# Side chains at the interface of a minibinder with GreA

The target is transcription elongation factor GreA from Pseudomonadota.

Target sequence: MSVQRYPMTQEGALLIKAELESLKNVERRRIIQAIAESRLLGDLKENAEYHAAKEEQGFIEGRINELEAKLSAAQIIDITSVENDGKVIFGATVTLVRTDLETGDEKIERYKIVGDDEVNIRANKISFNSPLARAIIGKMKKNTVEVNTPSGDIEYYIDQVEYI

Starting minibinder: MKKKYKELYKKIIKVIDKYSKFYNEDGFAAFEREIALLYLQYLADKEDYLEIFSKQFDKIFNSPEKYKENMKELKEKIIKKINQ

Modelled complex:
């Protein structure tokens, strides 16, 4: 029997638990009531409101099942409790020099490596499953990696690694 | 337009269609996250993501009574990008 672990930050686990609680205690009950009310208003099987509510119910229940499975397999990582030796690991914040190998363009990018449910590009949080994260996890500060993507080949130089 | 982004934008349209039917805060967070995951899968430019989505996500979140209209507007913006 294999056990899959799903890494989460402490903040991410709290957010997932809060989302799950809202789905189970608020959204699930709301949609059940909406379905019941749509039947009373129309009494017709062809009621568009009823069918829309049933579809939303499927979405809500699907999300609940997904989050429960992730929490059941969760491994909570507190990056601030780990001694920083320059290694890129889950929860680390990395500063990268990105070079587009086709054009030679260089950019400095800074990201925190998080779980899929914590991804937020506007907050510079990338998934540990993403091509970039998979390429740099396990590497050390001052290492260089090349990532081959549908968009072309990109080189990343690992300039800084912070456990914050 | 970069041809490599055409497949990304087609996948984005499918995500928009999936989430266009109804709004709630937890569903919106999942919608934004799915779009972000597609950009990360393609290693697409962060500036392209911010240009297309940053204000649109704020508009959608802050005006839930206009959710369907705002999602349609976002879809049309992506379609224009494909056709350029």
């Amino acid at each position: 029997m294999s056990v899959q672990r799903y890494p989460m930050t402490q903040e991410g686990a709290l957010l997932i638990k809060a989302e799950l609680e809202s789905l189970k205690n608020v959204e699930r009950r709301r949609i059940i009531q909406a379905i019941a009310e749509s039947r009373l208003l129309g009494d017709l099987k062809e009621n568009a409101e009823y069918h829309a509510a049933k579809e939303e119910q499927g979405f809500i229940e699907g999300r609940i099942n997904e989050l429960e499975a992730k929490l059941s397999a969760a491994q909570i990582i507190d990056i601030t409790s780990v001694e920083n030796d320059g290694k890129v690991i889950f929860g680390a914040t990395v500063t990268l020099v990105r070079t587009d190998l086709e054009t030679g363009d260089e950019k400095i990018e800074r990201y925190k490596i998080v779980g899929d449910d914590e991804v937020n590009i506007r907050a510079n949080k990338i998934s540990f499953n993403s091509p970039l994260a998979r390429a740099i996890i396990g590497k050390m500060k001052k290492n260089t990696v090349e990532v081959n993507t549908p968009s072309g080949d990109i080189e990343y130089y690992i300039d800084q690694v912070e456990y914050i | 337009m970069k041809k490599k982004y055409k497949e990304l934008y087609k996948k984005i349209i499918k995500v928009i269609d999936k989430y266009s039917k109804f709004y709630n805060e937890d569903g919106f967070a999942a919608f934004e996250r799915e779009i972000a995951l597609l950009y990360l899968q393609y290693l697409a430019d962060k500036e392209d993501y911010l240009e297309i989505f940053s204000k649109q996500f704020d508009k959608i979140f802050n005006s839930p009574e206009k959710y369907k209209e705002n999602m349609k507007e976002l879809k049309e913006k992506i379609i224009k990008k494909i056709n350029q």

All structures here are models, so every effect on binding is a prediction and not a measurement.

## The binder's loops and flanking helices

Step 1 makes K4H/A36L/L43V in the starting design, which serves as the parent until a variant outranks it. Binder K4 rests on target S151, A36 on target I121, and L43 on target P131, V147 and T149. Predicted binding is greatly reduced. The model finds no reliable pose, so the fault cannot be traced to any one replacement.

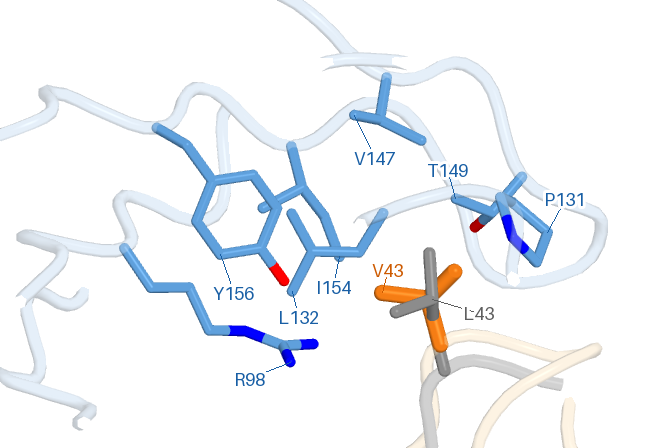
L43V near target P131, V147 and T149, with the old side chain gray, the new one orange and target residues blue. Only one of the repeated predictions is pictured each time, with dashes for its possible hydrogen bonds; the description keeps to bonds found in a majority of the models.

Step 2 is K21F/E32Q/Y49L. Binder K21 and E32 form salt bridges with target E55 and R122, respectively, while Y49 lies against target I121. The variant is predicted to bind far worse and has no dependable placement. Neither phenylalanine nor glutamine can form a salt bridge, which may contribute.

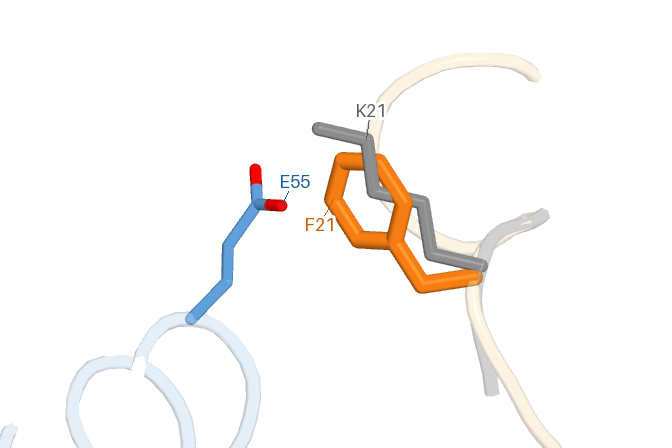
K21F beside target E55, overlaid on the parent's pose.

Step 3, K21H/E47W/L50Y, alters the binder's salt bridges to target E55 (from K21) and K107 (from E47), plus L50's packing on target R122. The combination is predicted to be strongly deleterious. H21 still touches E55, but W47 only grazes K107. Y50 stays on R122 and hydrogen bonds to the target's I121 backbone, while binder S54 loses its backbone hydrogen bond with R122. The new bond apparently cannot offset the lost polar pairings.

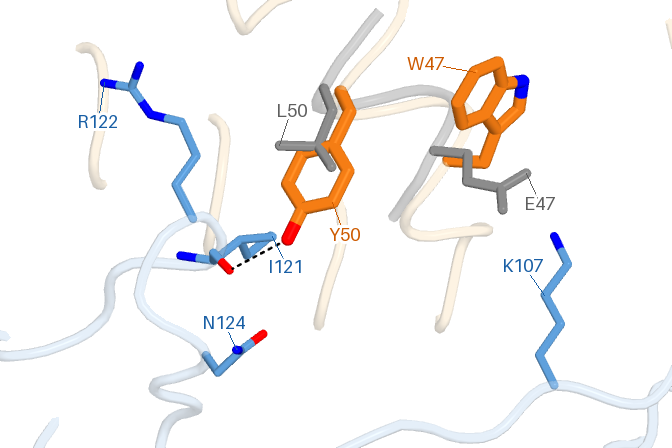
L50Y and E47W near target K107, I121 and R122.

In step 4, K21R/K46S, the binder lysines concerned are K21, paired with target E55, and K46, which lies on target I121 and hydrogen bonds to target N124. By the model, this variant is much less likely to bind. No convincing pose emerges. Arginine keeps the charge, so serine's short reach is a plausible, unproven cause.

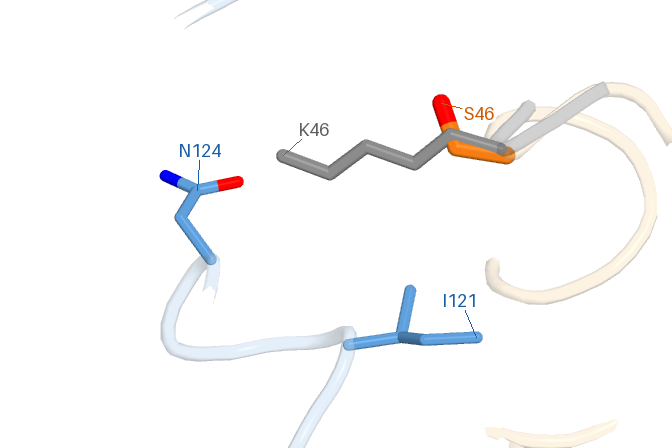
K46S near target I121 and N124, overlaid on the parent's pose.

Step 5 tries A30E/A36R/L50F. Binder A30 brushes target R63, A36 sits on target I121, and L50 packs against target R122. This is predicted to impair binding severely, and the complex cannot be placed reliably. All the new side chains are larger, so crowding is one possibility.

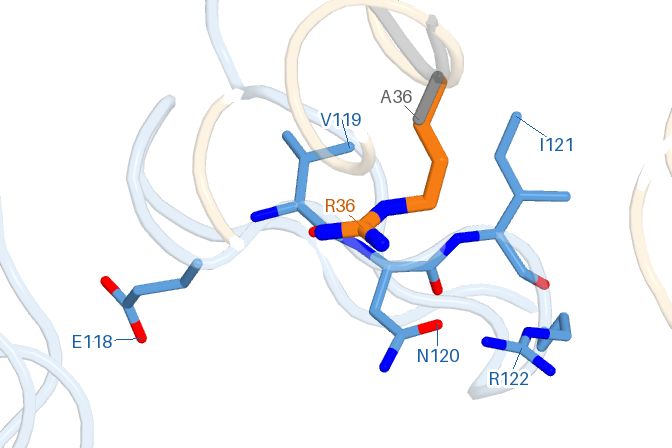
A36R near target V119, I121 and R122, overlaid on the parent's pose.

## Around the target's acidic helices

Step 6 is N24H/D26Y. Binder N24 touches target E27. Binder D26 contacts target E19 and L23 and hydrogen bonds to target S22, but its charge lies close to those of E19 and E27. Predicted binding is essentially unchanged, so the parent stays. H24 lies on target E56 and F59, Y26 touches only E19, and binder Q41 and Y42 pick up target P131 and P150. Relief of repulsion may be offset by the lost S22 and L23 contacts.

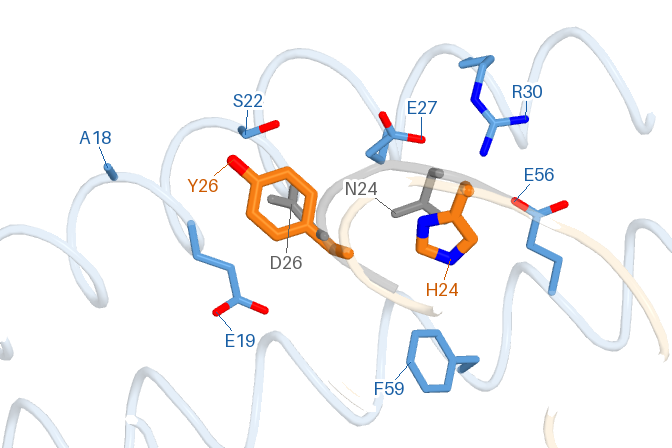
D26Y and N24H among target E19, S22, E27, E56 and F59.

Step 7 makes F22Y/A30E. Binder F22 lies across target E55, E56 and F59, while A30 skims target R63. The model predicts much worse binding. Neither new residue holds a steady contact, and binder Y19, K21 and D26 lose contacts with target F59, E55 and E19. An extra acid near this acidic surface could be responsible, as could the added hydroxyl.

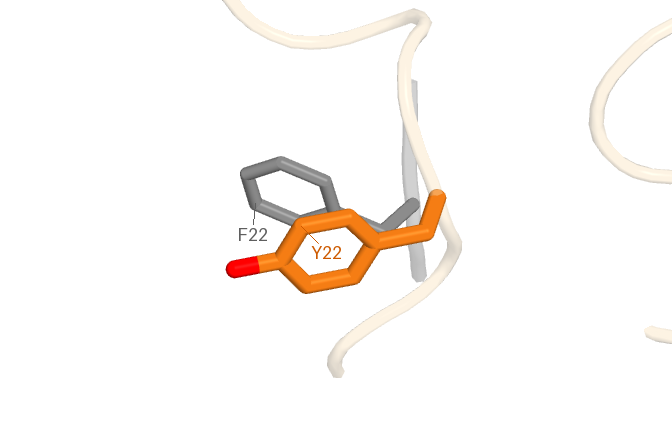
F22Y, with the parent overlaid on the new pose and no target residue close enough to draw.

Step 8, F22M/L43K, replaces the same binder ring along with the leucine on target P131, V147 and T149. The pair is predicted to be highly deleterious. No trustworthy pose remains. Losing the flat ring or putting a charge against a largely nonpolar patch could each be the reason.

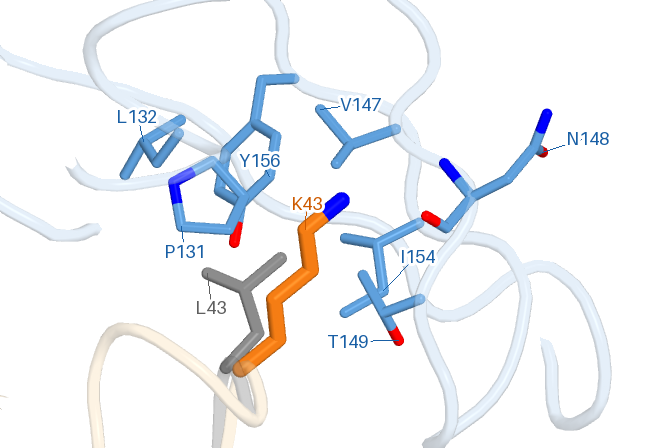
L43K near target P131, V147 and T149, overlaid on the parent's pose.

Step 9 is E25K/D26Y. Binder E25 has no lasting target contact, and D26 sits by target E19, S22, L23 and E27. Predicted binding is improved, and this variant becomes the parent. Y26 packs against all of those residues and keeps the S22 hydrogen bond, while K25 stays clear of the target. Binder Q41 gains target P131, though E47 loses target K107. Removing acids near an acidic surface probably helps, but tyrosine cannot take sole credit, given its neutral showing alongside N24H.

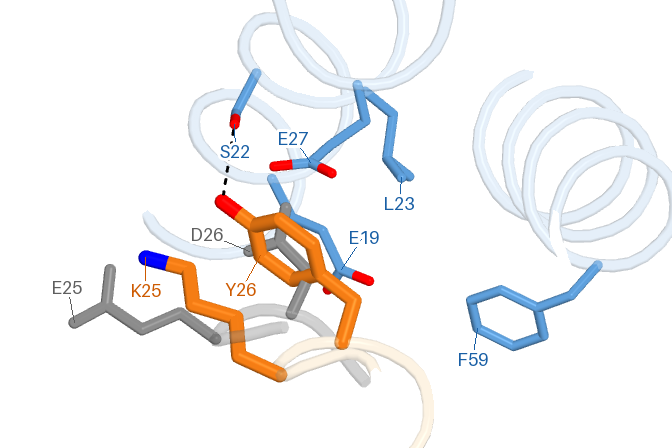
D26Y and E25K near target E19, S22, L23 and E27.

Step 10 makes G27D/Q56L. Binder G27 is at the edge of contact with target F59, and Q56 has no steady partner. This variant is predicted to bind worse. L56 stays off the target, while D27 reaches F59 but brings its charge near target E56, a likely source of repulsion.

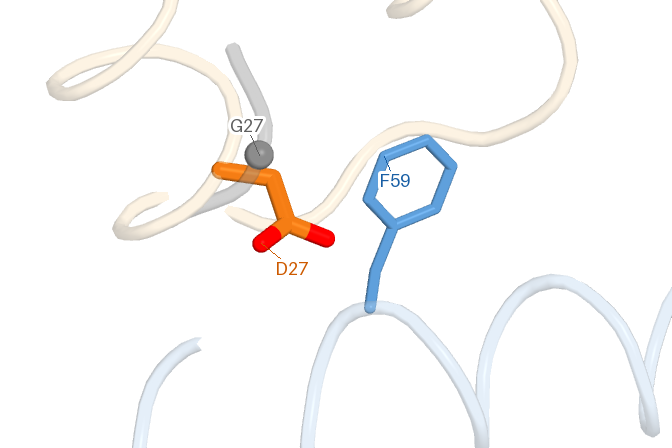
G27D beside target F59.

## Along the binder's second helix

Step 11 is N24P/L40I. In this parent, binder N24 hydrogen bonds to target E27 and E56, and L40 packs against target V119, I121 and I126. Predicted binding is sharply reduced. I40 keeps those partners and adds target S130, but P24 holds no contact. Binder K18 gains target F59, and Q41 loses target P131. Proline cannot donate hydrogen bonds and restricts the loop, making it the likelier cause.

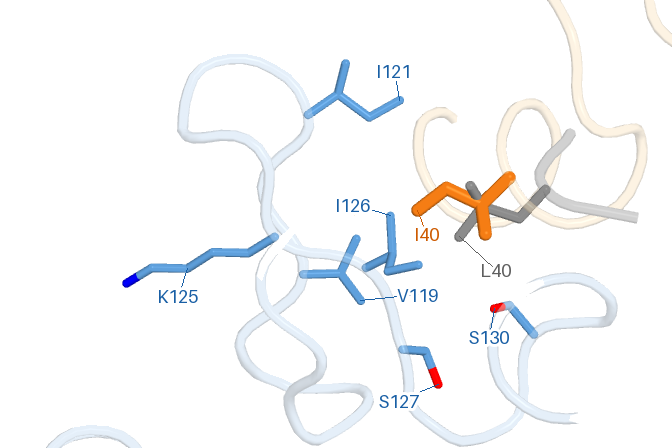
L40I among target V119, I121, I126 and S130.

Step 12, N24D/R33I, changes that same hydrogen-bonding asparagine and binder R33, which lies on target D117 near the like charge of target R63. The replacements are predicted to impair binding greatly. I33 still touches D117, but D24 trades the hydrogen bonds for contact with target F59. Binder Y19 and Q41 lose target F59 and P131. Both replacements make the binder more negative, which probably suits these acidic surroundings poorly.

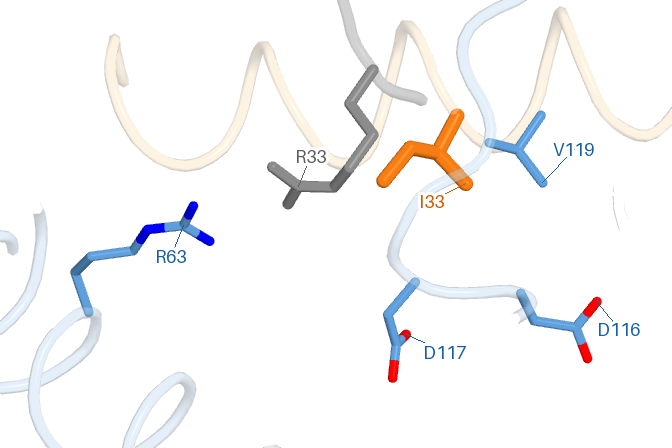
R33I near target R63, D116 and D117.

Step 13 makes Y26E/E47A. Binder Y26 covers target E19, S22, L23 and E27, whereas E47 now has no steady partner. The variant is far less likely to bind, by the model. E26 retains only the L23 packing and puts a negative charge beside E19. A47 touches nothing steadily, and binder Q41 leaves target P131. Lost ring packing and renewed repulsion are the probable explanation.

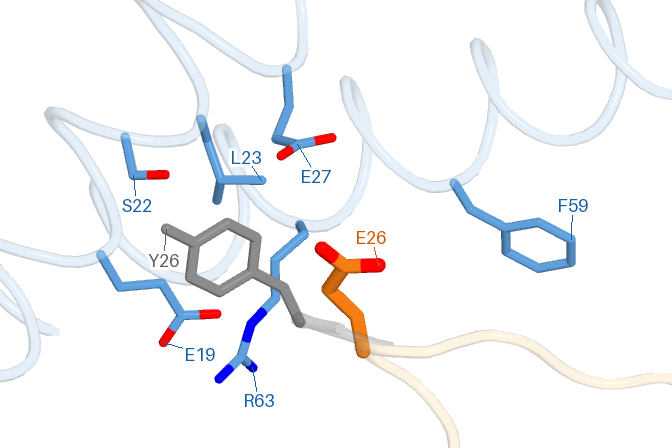
Y26E near target E19, S22, L23 and E27.

Step 14 is Y26K/A36L/K46N. Besides that binder tyrosine, it changes A36, on target I121, and K46, which lacks a stable contact in this parent. Predicted binding is heavily reduced, with no credible pose. A positive charge at binder position 26 is not enough in this combination, although A36L, shared with step 1, could also be at fault.

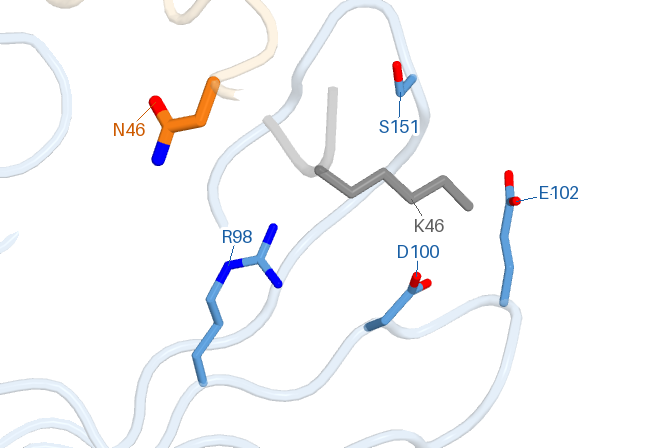
K46N near target R98, D100 and E102, overlaid on the parent's pose.

In step 15, Y19T/D45W, binder Y19 starts against target F59 and D45 just reaches target R98. The result is predicted to be very deleterious. The model settles on no pose, and the parent's contacts do not reveal which replacement matters.

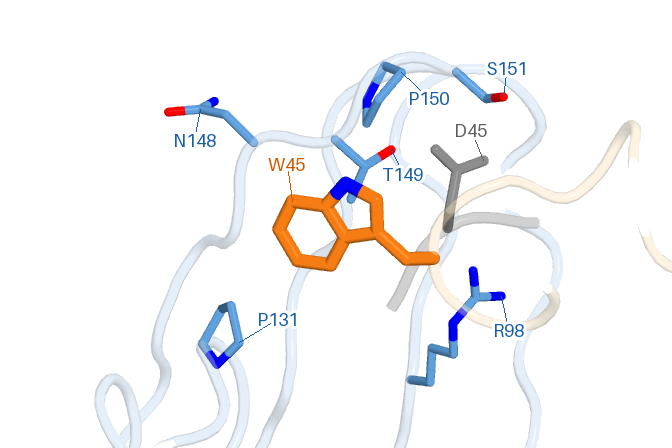
D45W near target R98, T149 and P150, overlaid on the parent's pose.

## Both ends of the second helix

Step 16 makes K14E/G27L/E47D. Binder K14 and E47 have no steady partners, and G27 grazes target F59. The set is predicted to be beneficial and becomes the parent. L27 packs on F59, D47 forms a salt bridge with target K107, and E14 stays off the target. Binder L40 trades target V119 for S130, L43 and D45 gain target Y156 and K107, and Y19 leaves F59. Leucine plausibly covers F59 without the repulsion aspartate brought, though the salt bridge may matter too.

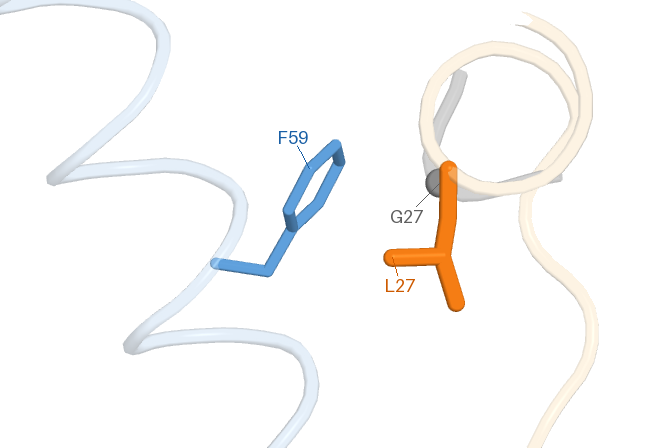
G27L beside target F59.

Step 17 is F22K/L40R/Y42L. Binder F22 rests on target E55 and E56, L40 on target I121, I126 and S130, and Y42 on target P150. The variant is predicted to bind much worse. The pose shifts: K22 and R40 form salt bridges with target E55 and D116, but R40 leaves the isoleucines and L42 loses contact. Binder K4 also loses target D100 and S151. The new ion pairs seem a poor exchange for nonpolar packing.

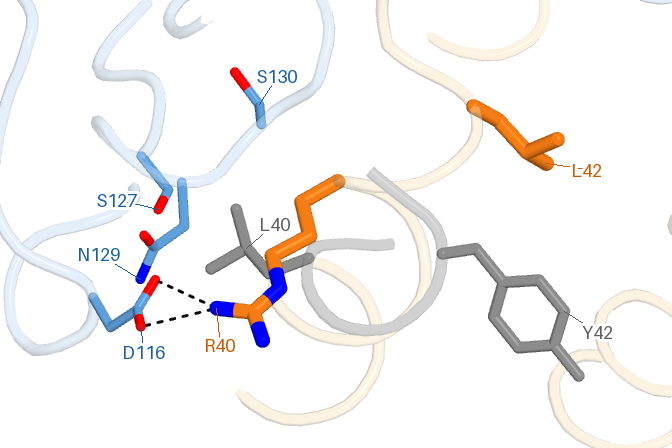
L40R and Y42L near target D116, S127 and S130, with the parent overlaid on the new pose.

Step 18 makes Q41E/L43G. Binder Q41 touches target P131. L43 packs against target V147, T149, I154 and Y156 and has a backbone hydrogen bond with target R98. The pair is predicted to improve binding and is kept. G43 retains only the R98 bond, and E41 skims target P131, T149 and P150. Binder Y42 gains backbone hydrogen bonds with target T149 and S151, while D45 loses packing on target K107 and nears the like charge of target E109. Glycine may let the backbone settle closer, which valine and lysine would not, but its effect is not separated from Q41E.

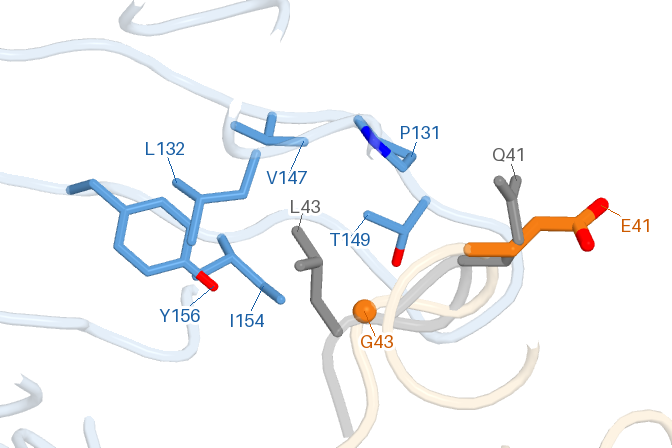
L43G and Q41E near target P131, V147, T149 and I154.

## What GreA wants from a binder

The best design carries K14E/E25K/D26Y/G27L/Q41E/L43G/E47D. It has a confidently modeled interface and is predicted to bind far better than the start.

Final sequence: MKKKYKELYKKIIEVIDKYSKFYNKYLFAAFEREIALLYLEYGADKDDYLEIFSKQFDKIFNSPEKYKENMKELKEKIIKKINQ

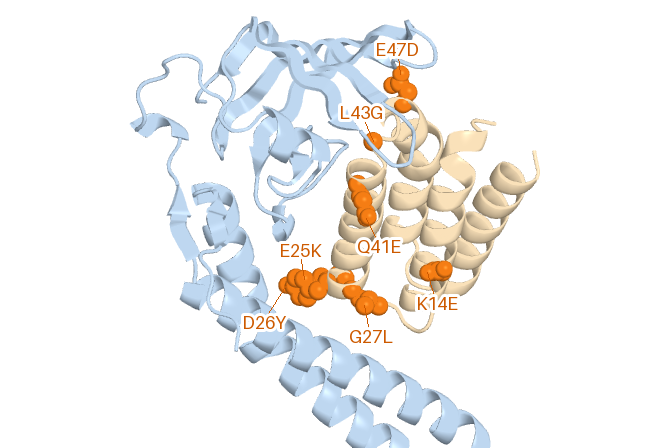
The final complex, with the target pale blue, the binder pale orange and side chains that differ from the start as orange spheres.

On the target's acidic helices, the predictions favor uncharged binder residues: phenylalanine at 22 over target E55 and E56, an asparagine hydrogen bond donor at 24, tyrosine at 26 across target E19 to E27, and leucine at 27 on target F59. They disfavor acids at binder positions 24, 26, 27 and 30.

Around target V119, I121 and I126, the favored designs keep a small A36 and packing from binder L37, L40, Y49 and L50. Binder E32 and D58 pair with target R122, and D45 and D47 with target K107. At target T149 to S151, the predictions favor backbone hydrogen bonds from binder Y42, with glycine next to it.

Variants that enlarge binder A36 or put a charge at 40 or 43 all fare poorly in the model. Because every step combines replacements, these preferences are inferences, and positions never varied are supported only by their modeled contacts.